The target is an acyl carrier protein from Mycoplasmatota, a member of a family of small, acidic proteins that carry growing acyl chains during fatty acid synthesis.

Target sequence: MEILSVINNIAKKKKMAVTINDSNINKSYKELGIDSLDLFDIIVELESEFNIEFSDEKLMKIKTINDLILYIKELKK

The binder is a nanobody (VHH) with this starting sequence: QVQLVESGGGLVQPGGSLRLSCAASGISISKTLTGWYRQAPGKQRELVARSFADIMIDYADSVKGRFTISRDNDKSTVYLQMNSLKPEDTAVYYCNIRYLSRRTGRVEDSWGQGTQVTVSS

Here is the predicted structure of the unmutated complex.
């Protein structure tokens, strides 16, 4: 399953008012209207879906959904 | 079990400062959603400050620039530095940690018992 599709399914399931696409994938979380609770929910569900563990240090450097997708691709290799 | 104990509340004059602490036991707080909420008499509990790890922090508009949430992962402790306190900040302040329970596989919330903050001349 495409990582972006999984993220959008999580957002829909959690009733977030955002859909990520090519035009906003490089916007900040705040620009997308994603708050700390939304981001927590996204990260927890992604860890479960892809059976991965995000490091605190790398998460601190991730500013956009595109950055998050790239990090997931790195962890899956 | 996860347990939270708040401290640092008290009576303070307008313009004063307090620092709240929330000691967590039974959990590492490094990848949790940690926050402070408050409830004044006759009002609903409201978000004051909330942090996901060191990635993202949200503040209520009414406290921006006056309050700072922080944490010490080694001590499993969350802090709320409250400056320039106003009478409307009077409330019971609650610590909250939201986390993925490895025992149940579900997201769970833990709450402290609260600490009273009173801002009065």

The site on the target centres on a largely hydrophobic helical face made of Ser36, Leu37, Leu39, Phe40, Ile43 and Val44, with Tyr29, Leu59 and Met60 alongside. The acidic residues Asp35, Glu47, Glu53 and Asp56 border it. Residues are numbered sequentially along each chain, without an antibody numbering scheme, and all mutations are in the binder. The structures and binding outcomes described here all come from computation, and none has been measured.

## Mutant 1: p.Arg102His

With p.Arg102His in CDR3, the nanobody is expected to bind about as well as the starting design. Arg102 only grazes the target's Glu53, and histidine finds no stable partner. A positive charge this far out on the rim seems to add little, and arginine stays.

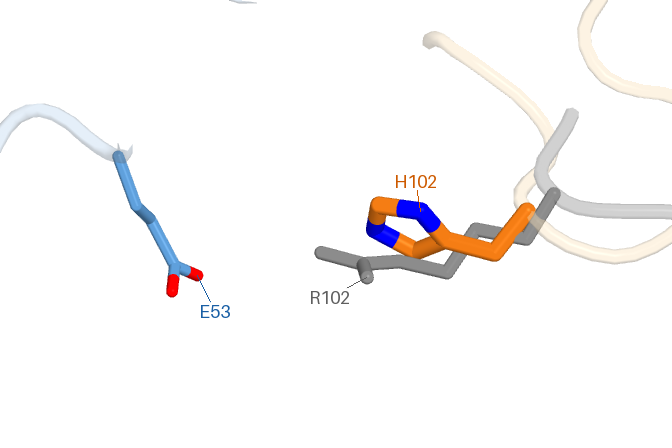
The p.Arg102His mutation near target Glu53, with the old side chain in gray, the new one in orange and the target in blue. In every panel, a dashed line is a polar contact in that particular model; some don't hold up in repeat predictions, and the text doesn't count them.

## Mutant 2: p.Phe52Glu

The CDR2 mutation p.Phe52Glu is expected to give a far weaker binder and is discarded. Phe52 lies against the target's Leu39, Phe40 and Ile43, whereas the glutamate mutant cannot be placed reliably on the target. The likely cause is that a carboxylate is costly to bury among nonpolar side chains, especially on an already acidic protein.

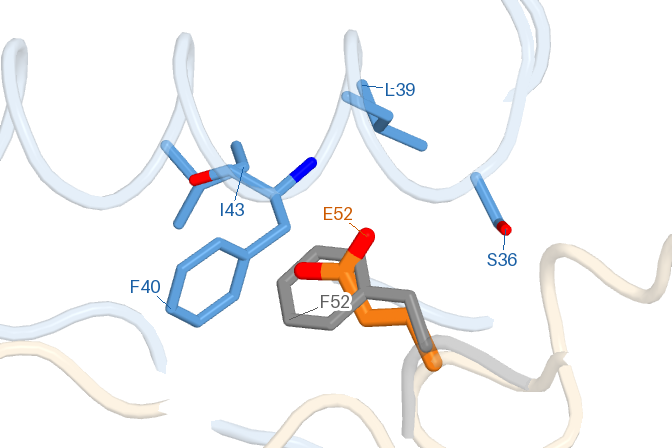
The p.Phe52Glu mutant laid onto the earlier design's pose, with target Ser36, Leu39, Phe40 and Ile43.

## Mutant 3: p.Leu33Ile

A weaker binder is expected from p.Leu33Ile in CDR1, so leucine is retained. Both isomers touch the target's Ser36, Leu37 and Phe40, although elsewhere binder Met56 loses contact with target Lys30. The unchanged local partners do not explain the decline, but branching closer to the backbone may fit this helix less well.

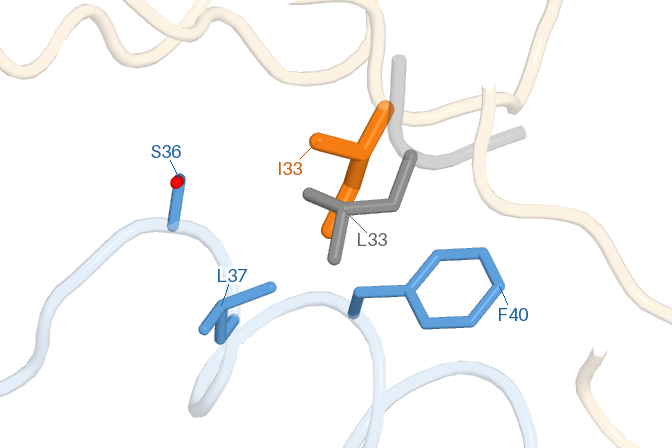
The p.Leu33Ile mutation beside target Ser36, Leu37 and Phe40.

## Mutant 4: p.Leu33Phe

The p.Leu33Phe mutant is expected to be a much weaker binder than the starting design and is dropped. Leucine sits against the target's Ser36, Leu37 and Phe40, but with phenylalanine no trustworthy arrangement of the complex emerges. A rigid ring may be hard to accommodate here, though there are no reliable contacts to confirm this.

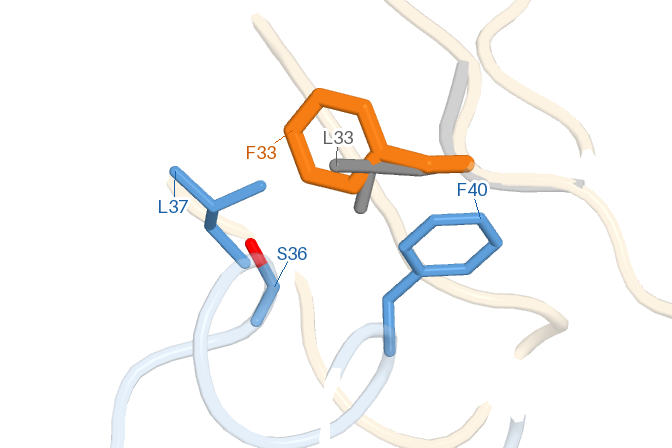
The p.Leu33Phe mutation with target Ser36, Leu37 and Phe40.

## Mutant 5: p.Ala53Ile

With p.Ala53Ile in CDR2, the nanobody is expected to be a stronger binder, and it becomes the best design so far. Alanine has no lasting contact with the target, while the longer isoleucine reaches Leu59. The backbone of binder Lys31 also gains a hydrogen bond to target Asp56, and binder Met56 loses contact with target Ile34. Covering more hydrophobic surface at Leu59 plausibly accounts for the gain.

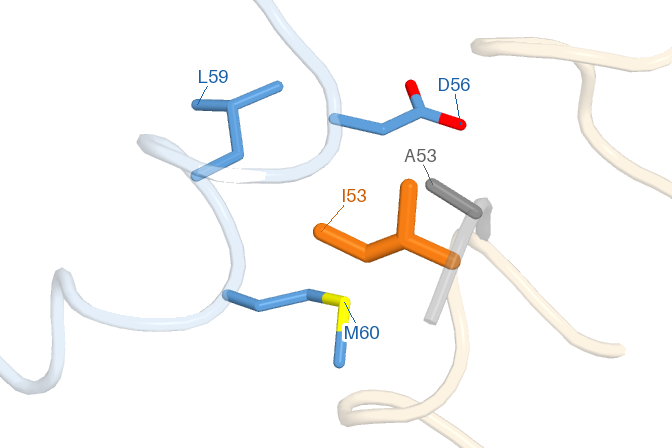
The p.Ala53Ile mutation near target Asp56, Leu59 and Met60.

## Mutant 6: p.Phe52Leu

Adding p.Phe52Leu is expected to make a weaker binder than the best design so far. Leucine still meets the target's Leu39 and Phe40 but no longer reaches Ile43. New contacts elsewhere, including binder Ile53 against target Met60 and a salt bridge from binder Arg98 to target Asp41, do not compensate. The position appears to need the ring's size as well as its hydrophobicity, and Phe52 stays.

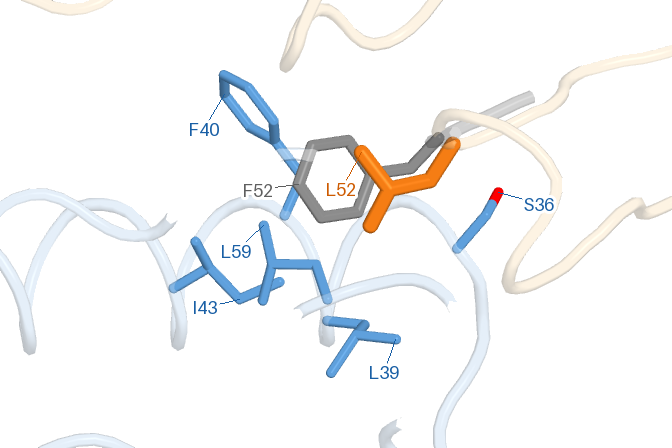
The p.Phe52Leu mutation among target Ser36, Leu39, Phe40, Ile43 and Leu59.

## Mutant 7: p.Arg98Lys

The CDR3 mutation p.Arg98Lys leaves expected binding essentially unchanged and is not carried forward. Either residue rests against the target's Leu37 and Phe40. This suggests that the contact relies on the long hydrocarbon stem they share more than on the kind of charged tip.

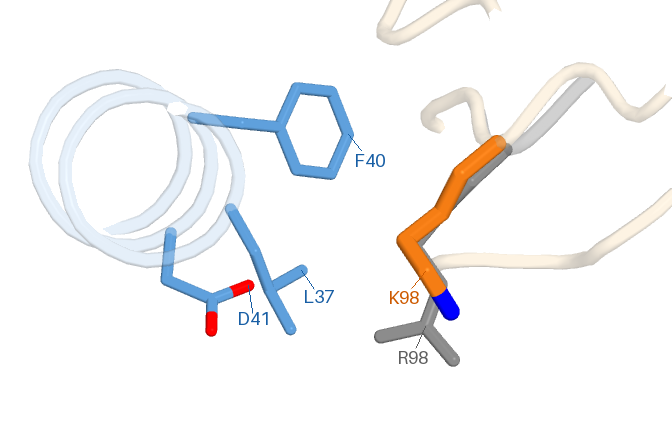
The p.Arg98Lys mutation beside target Leu37, Phe40 and Asp41.

## Mutant 8: p.Leu33Tyr

The p.Leu33Tyr mutant is expected to be a weaker binder and is set aside. Tyrosine keeps leucine's contacts with the target's Ser36, Leu37 and Phe40. However, binder Asp58 loses its hydrogen bonds to the side chain and backbone of Ser36, while also moving away from the like charge of target Asp35. The bulkier ring may disturb this neighbouring polar network, at a cost that added packing by binder Lys31 and Arg50 does not repay.

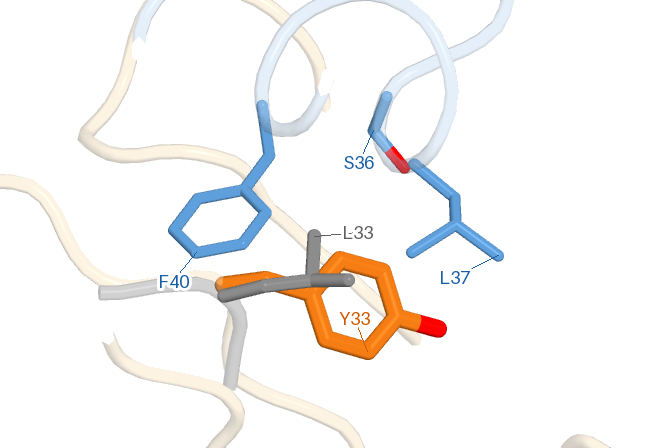
The p.Leu33Tyr mutation with target Ser36, Leu37 and Phe40.

## Mutant 9: p.Leu33Phe

Made this time in the design carrying Ile53, p.Leu33Phe is again expected to yield a far weaker binder. Leucine's packing on the target's Ser36, Leu37 and Phe40 gives way to a complex of uncertain geometry, and Leu33 is kept. Size cannot be the whole explanation, because the larger tyrosine does less harm.

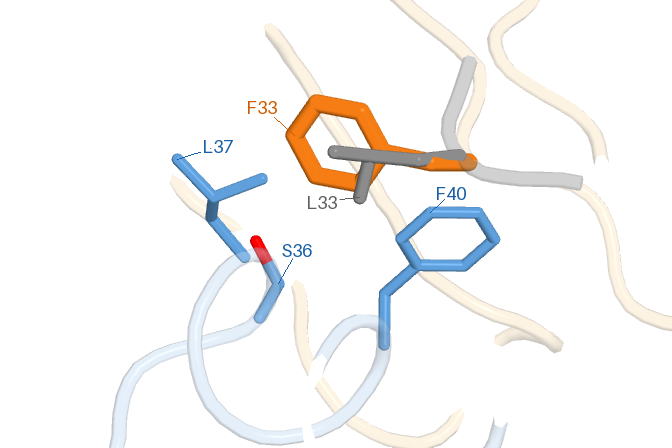
The p.Leu33Phe mutation beside target Ser36, Leu37 and Phe40.

## Mutant 10: p.Arg50Tyr

The CDR2 mutation p.Arg50Tyr is expected to produce a weaker binder and is rejected. Arginine forms a salt bridge with the target's Asp35 and a hydrogen bond to Ser36, which tyrosine trades for packing on Ser36 and Leu37. Binder Lys31 also loses a salt bridge to target Glu53 and its backbone hydrogen bond to target Asp56. A positive charge probably matters at position 50, particularly as the binder's own Asp58 lies close to Asp35.

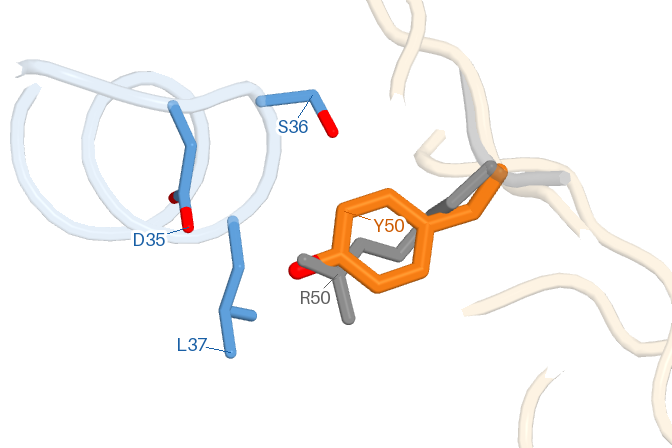
The p.Arg50Tyr mutation near target Asp35, Ser36 and Leu37.

## Mutant 11: p.Leu100Phe

With p.Leu100Phe in CDR3, the nanobody is expected to be neither a stronger nor a weaker binder. Both side chains touch the target's Val44, and the ring picks up no further partner. Extra bulk seems to be tolerated without benefit at this end of the helix, so Leu100 remains.

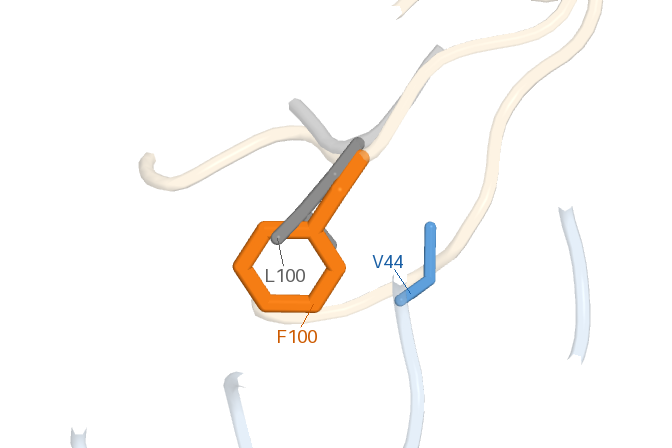
The p.Leu100Phe mutation next to target Val44.

## Mutant 12: p.Asp54Leu

A binder of similar strength is expected from p.Asp54Leu in CDR2. Aspartate only brushes the target's Met60, and leucine packs against it, but the adjacent binder residue Ile55 gives up its own contact with that methionine. One hydrophobic contact apparently replaces another, and the mutation is not adopted.

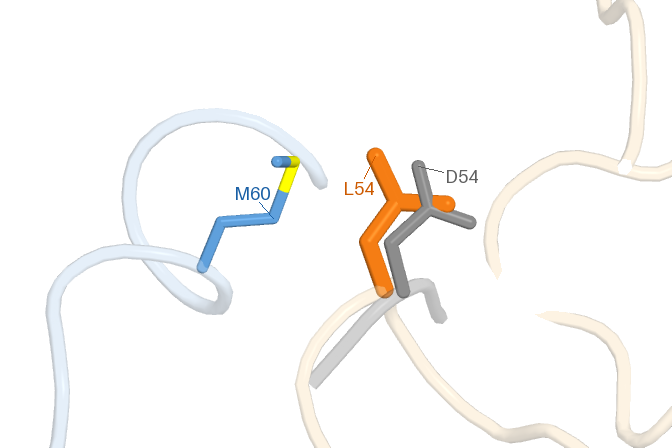
The p.Asp54Leu mutation next to target Met60.

## Mutant 13: p.Tyr99Phe

The p.Tyr99Phe mutant, altered in CDR3, is expected to bind on a par with the best design so far. With or without its hydroxyl, the ring makes only marginal contact with the target's Phe40. The hydroxyl thus seems to play little part in the interface, and tyrosine is left in place.

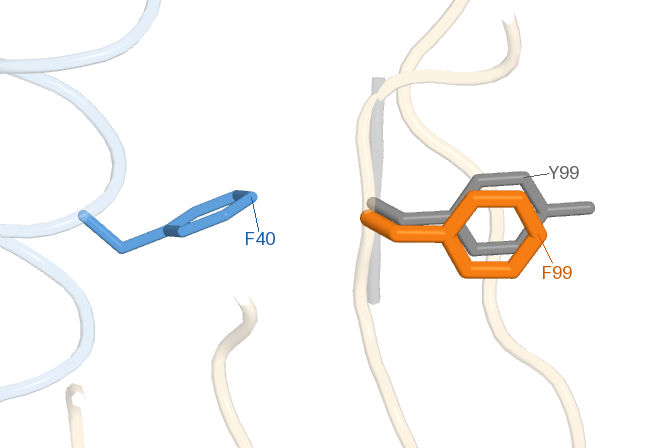
The p.Tyr99Phe mutation near target Phe40.

## Mutant 14: p.Lys31Tyr

Introducing p.Lys31Tyr in CDR1 is expected to give a weaker binder, so lysine stays. Lys31 forms salt bridges with the target's Glu47 and Glu53 and hydrogen bonds with the Phe54 backbone and, through its own backbone, with Asp56. Tyrosine instead offers a hydrogen bond to Glu47 and packing on Glu47, Asp56 and Leu59. Although binder Arg102 gains a salt bridge to Glu47, a neutral ring seems a poor substitute for a cation in this acidic corner.

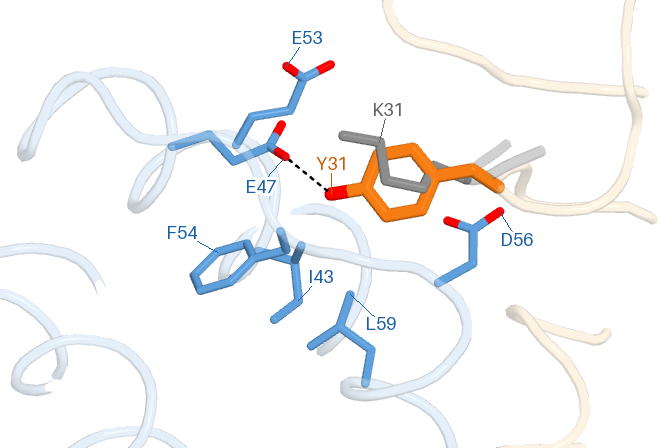
The p.Lys31Tyr mutation among target Glu47, Glu53, Phe54, Asp56 and Leu59.

## Mutant 15: p.Met56Val

The CDR2 mutation p.Met56Val is expected to make a stronger binder and joins Ile53 in the best design so far. Valine preserves methionine's contacts with the target's Tyr29, Asp35 and Ser36, though not with Leu39 in this model. Meanwhile binder Ile55 reaches Tyr29, and binder Asn73 gains a hydrogen bond to target Asp56. A shorter, less flexible side chain may let the surrounding loop settle more closely on the target.

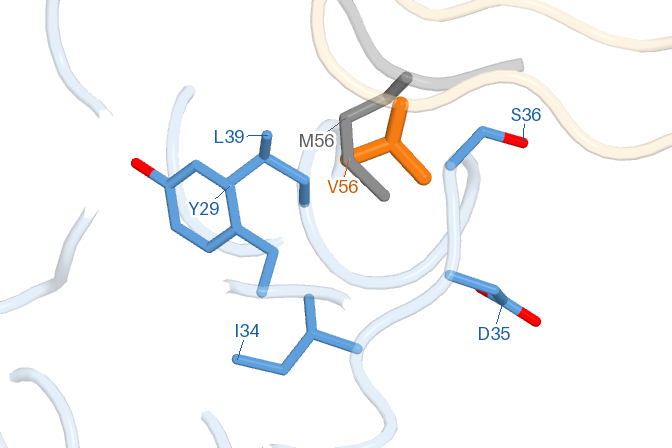
The p.Met56Val mutation among target Tyr29, Ile34, Asp35, Ser36 and Leu39.

## Mutant 16: p.Ile55Val

After p.Ile55Val in CDR2, expected binding is much the same. The smaller side chain keeps the target's Tyr29, Leu39 and Met60 as partners and loses Leu59. That contact may be dispensable because binder Ile53 also covers Leu59. The design continues with Ile55.

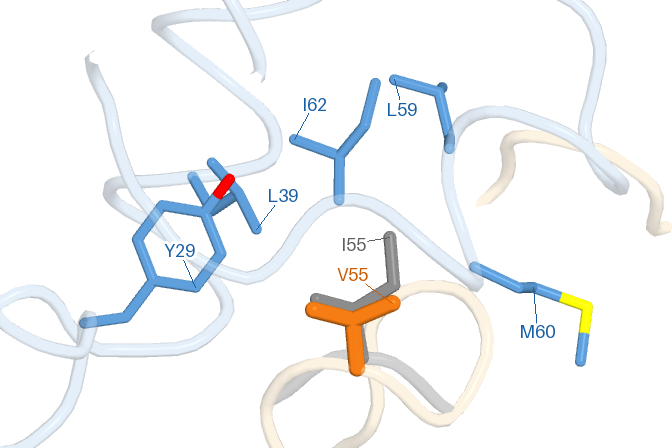
The p.Ile55Val mutation with target Tyr29, Leu39, Leu59, Met60 and Ile62.

## Mutant 17: p.Thr32Ala

The p.Thr32Ala mutant, altered in CDR1, is expected to be a comparable binder and is not taken further. Threonine skims the target's Phe40, and alanine has no persistent contact. Target Glu53 switches its salt bridge from binder Lys31 to Arg102, while target Asp56 loses polar links to the backbone of binder Lys31 and to framework Arg71. These shifts at the rim appear to have little net effect.

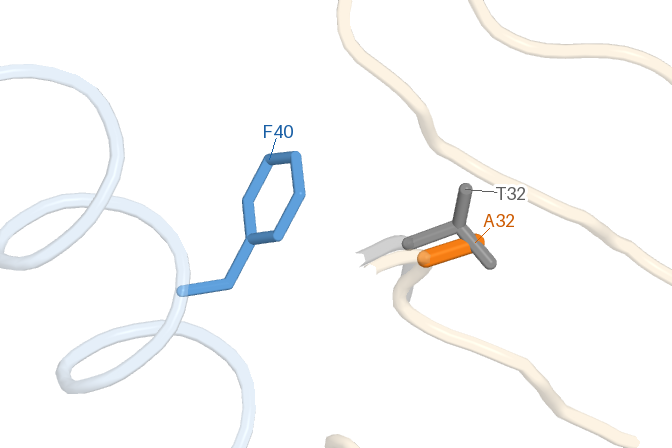
The p.Thr32Ala mutation near target Phe40.

## Mutant 18: p.Thr34Asn

With p.Thr34Asn in CDR1, a stronger binder is expected, and the mutation is carried forward. Neither threonine nor asparagine is in regular contact with the target. Elsewhere, binder Lys31 loses its salt bridge to target Glu53, and binder Asn73 its hydrogen bond to target Asp56, so the contacts do not explain the gain. An indirect effect on the placement of neighbouring Leu33 is one possibility.

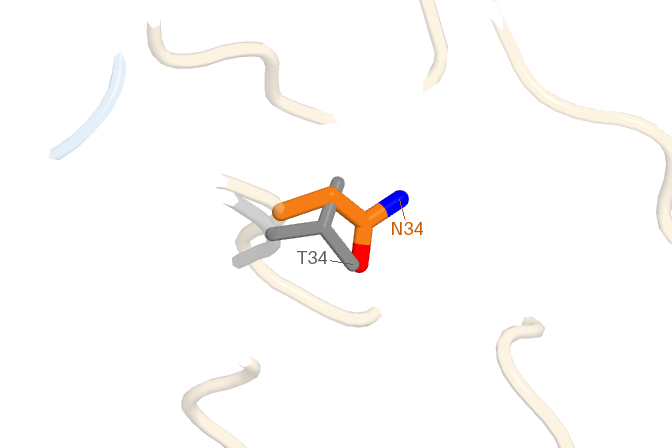
The p.Thr34Asn mutation, with no target residue near enough to be drawn.

## Mutant 19: p.Ser30Asn

The CDR1 mutation p.Ser30Asn makes no appreciable difference to expected binding. Serine and asparagine both rest against the target's Asp56, and the longer amide adds no new interaction. Either small polar residue seems to suit this edge of the site, and serine is retained.

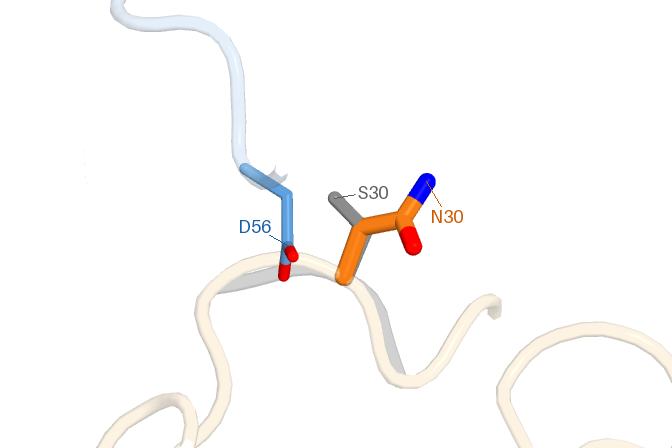
The p.Ser30Asn mutation next to target Asp56.

## The final design

The best design overall carries p.Thr34Asn, p.Ala53Ile and p.Met56Val. It is expected to be a far stronger binder than the starting nanobody, and its interface is modelled with confidence.

Final sequence: QVQLVESGGGLVQPGGSLRLSCAASGISISKTLNGWYRQAPGKQRELVARSFIDIVIDYADSVKGRFTISRDNDKSTVYLQMNSLKPEDTAVYYCNIRYLSRRTGRVEDSWGQGTQVTVSS

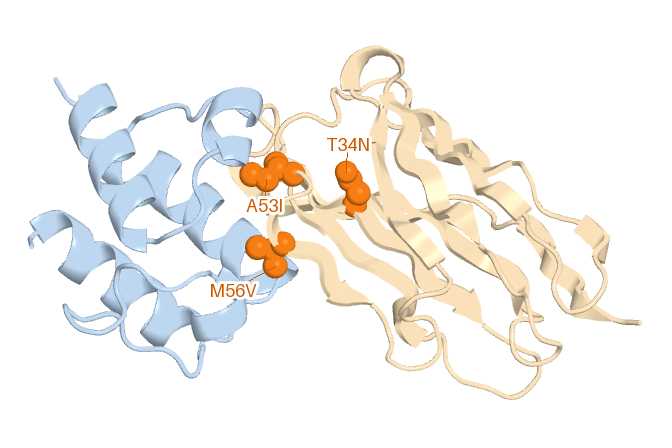
The whole final complex, with the target in pale blue, the binder in pale orange and the side chains that differ from the start as orange spheres.

## What the target wants from a binder

The predictions favor a closely fitted hydrophobic centre. Binder position 52 does best with phenylalanine spanning the target's Leu39, Phe40 and Ile43, and position 33 with leucine against Ser36, Leu37 and Phe40. Beside this centre, they favor branched aliphatic residues in CDR2, with Ile53 reaching target Leu59, isoleucine or valine at position 55, and a compact Val56 by target Tyr29. Asparagine is preferred to threonine at binder position 34, for no evident reason in the contacts.

At the acidic border, the predictions favor positive side chains, with binder Lys31 paired to target Glu47 and binder Arg50 to target Asp35. Arg50 and binder Asp58 also hydrogen-bond to target Ser36. Binder positions 30, 32, 54, 98, 99, 100 and 102 accept the substitutions tried without benefit. The changes to avoid, as far as predicted binding goes, are an acidic or smaller residue at position 52, an aromatic or beta-branched residue at position 33, and a neutral ring in place of the charge at position 31 or 50.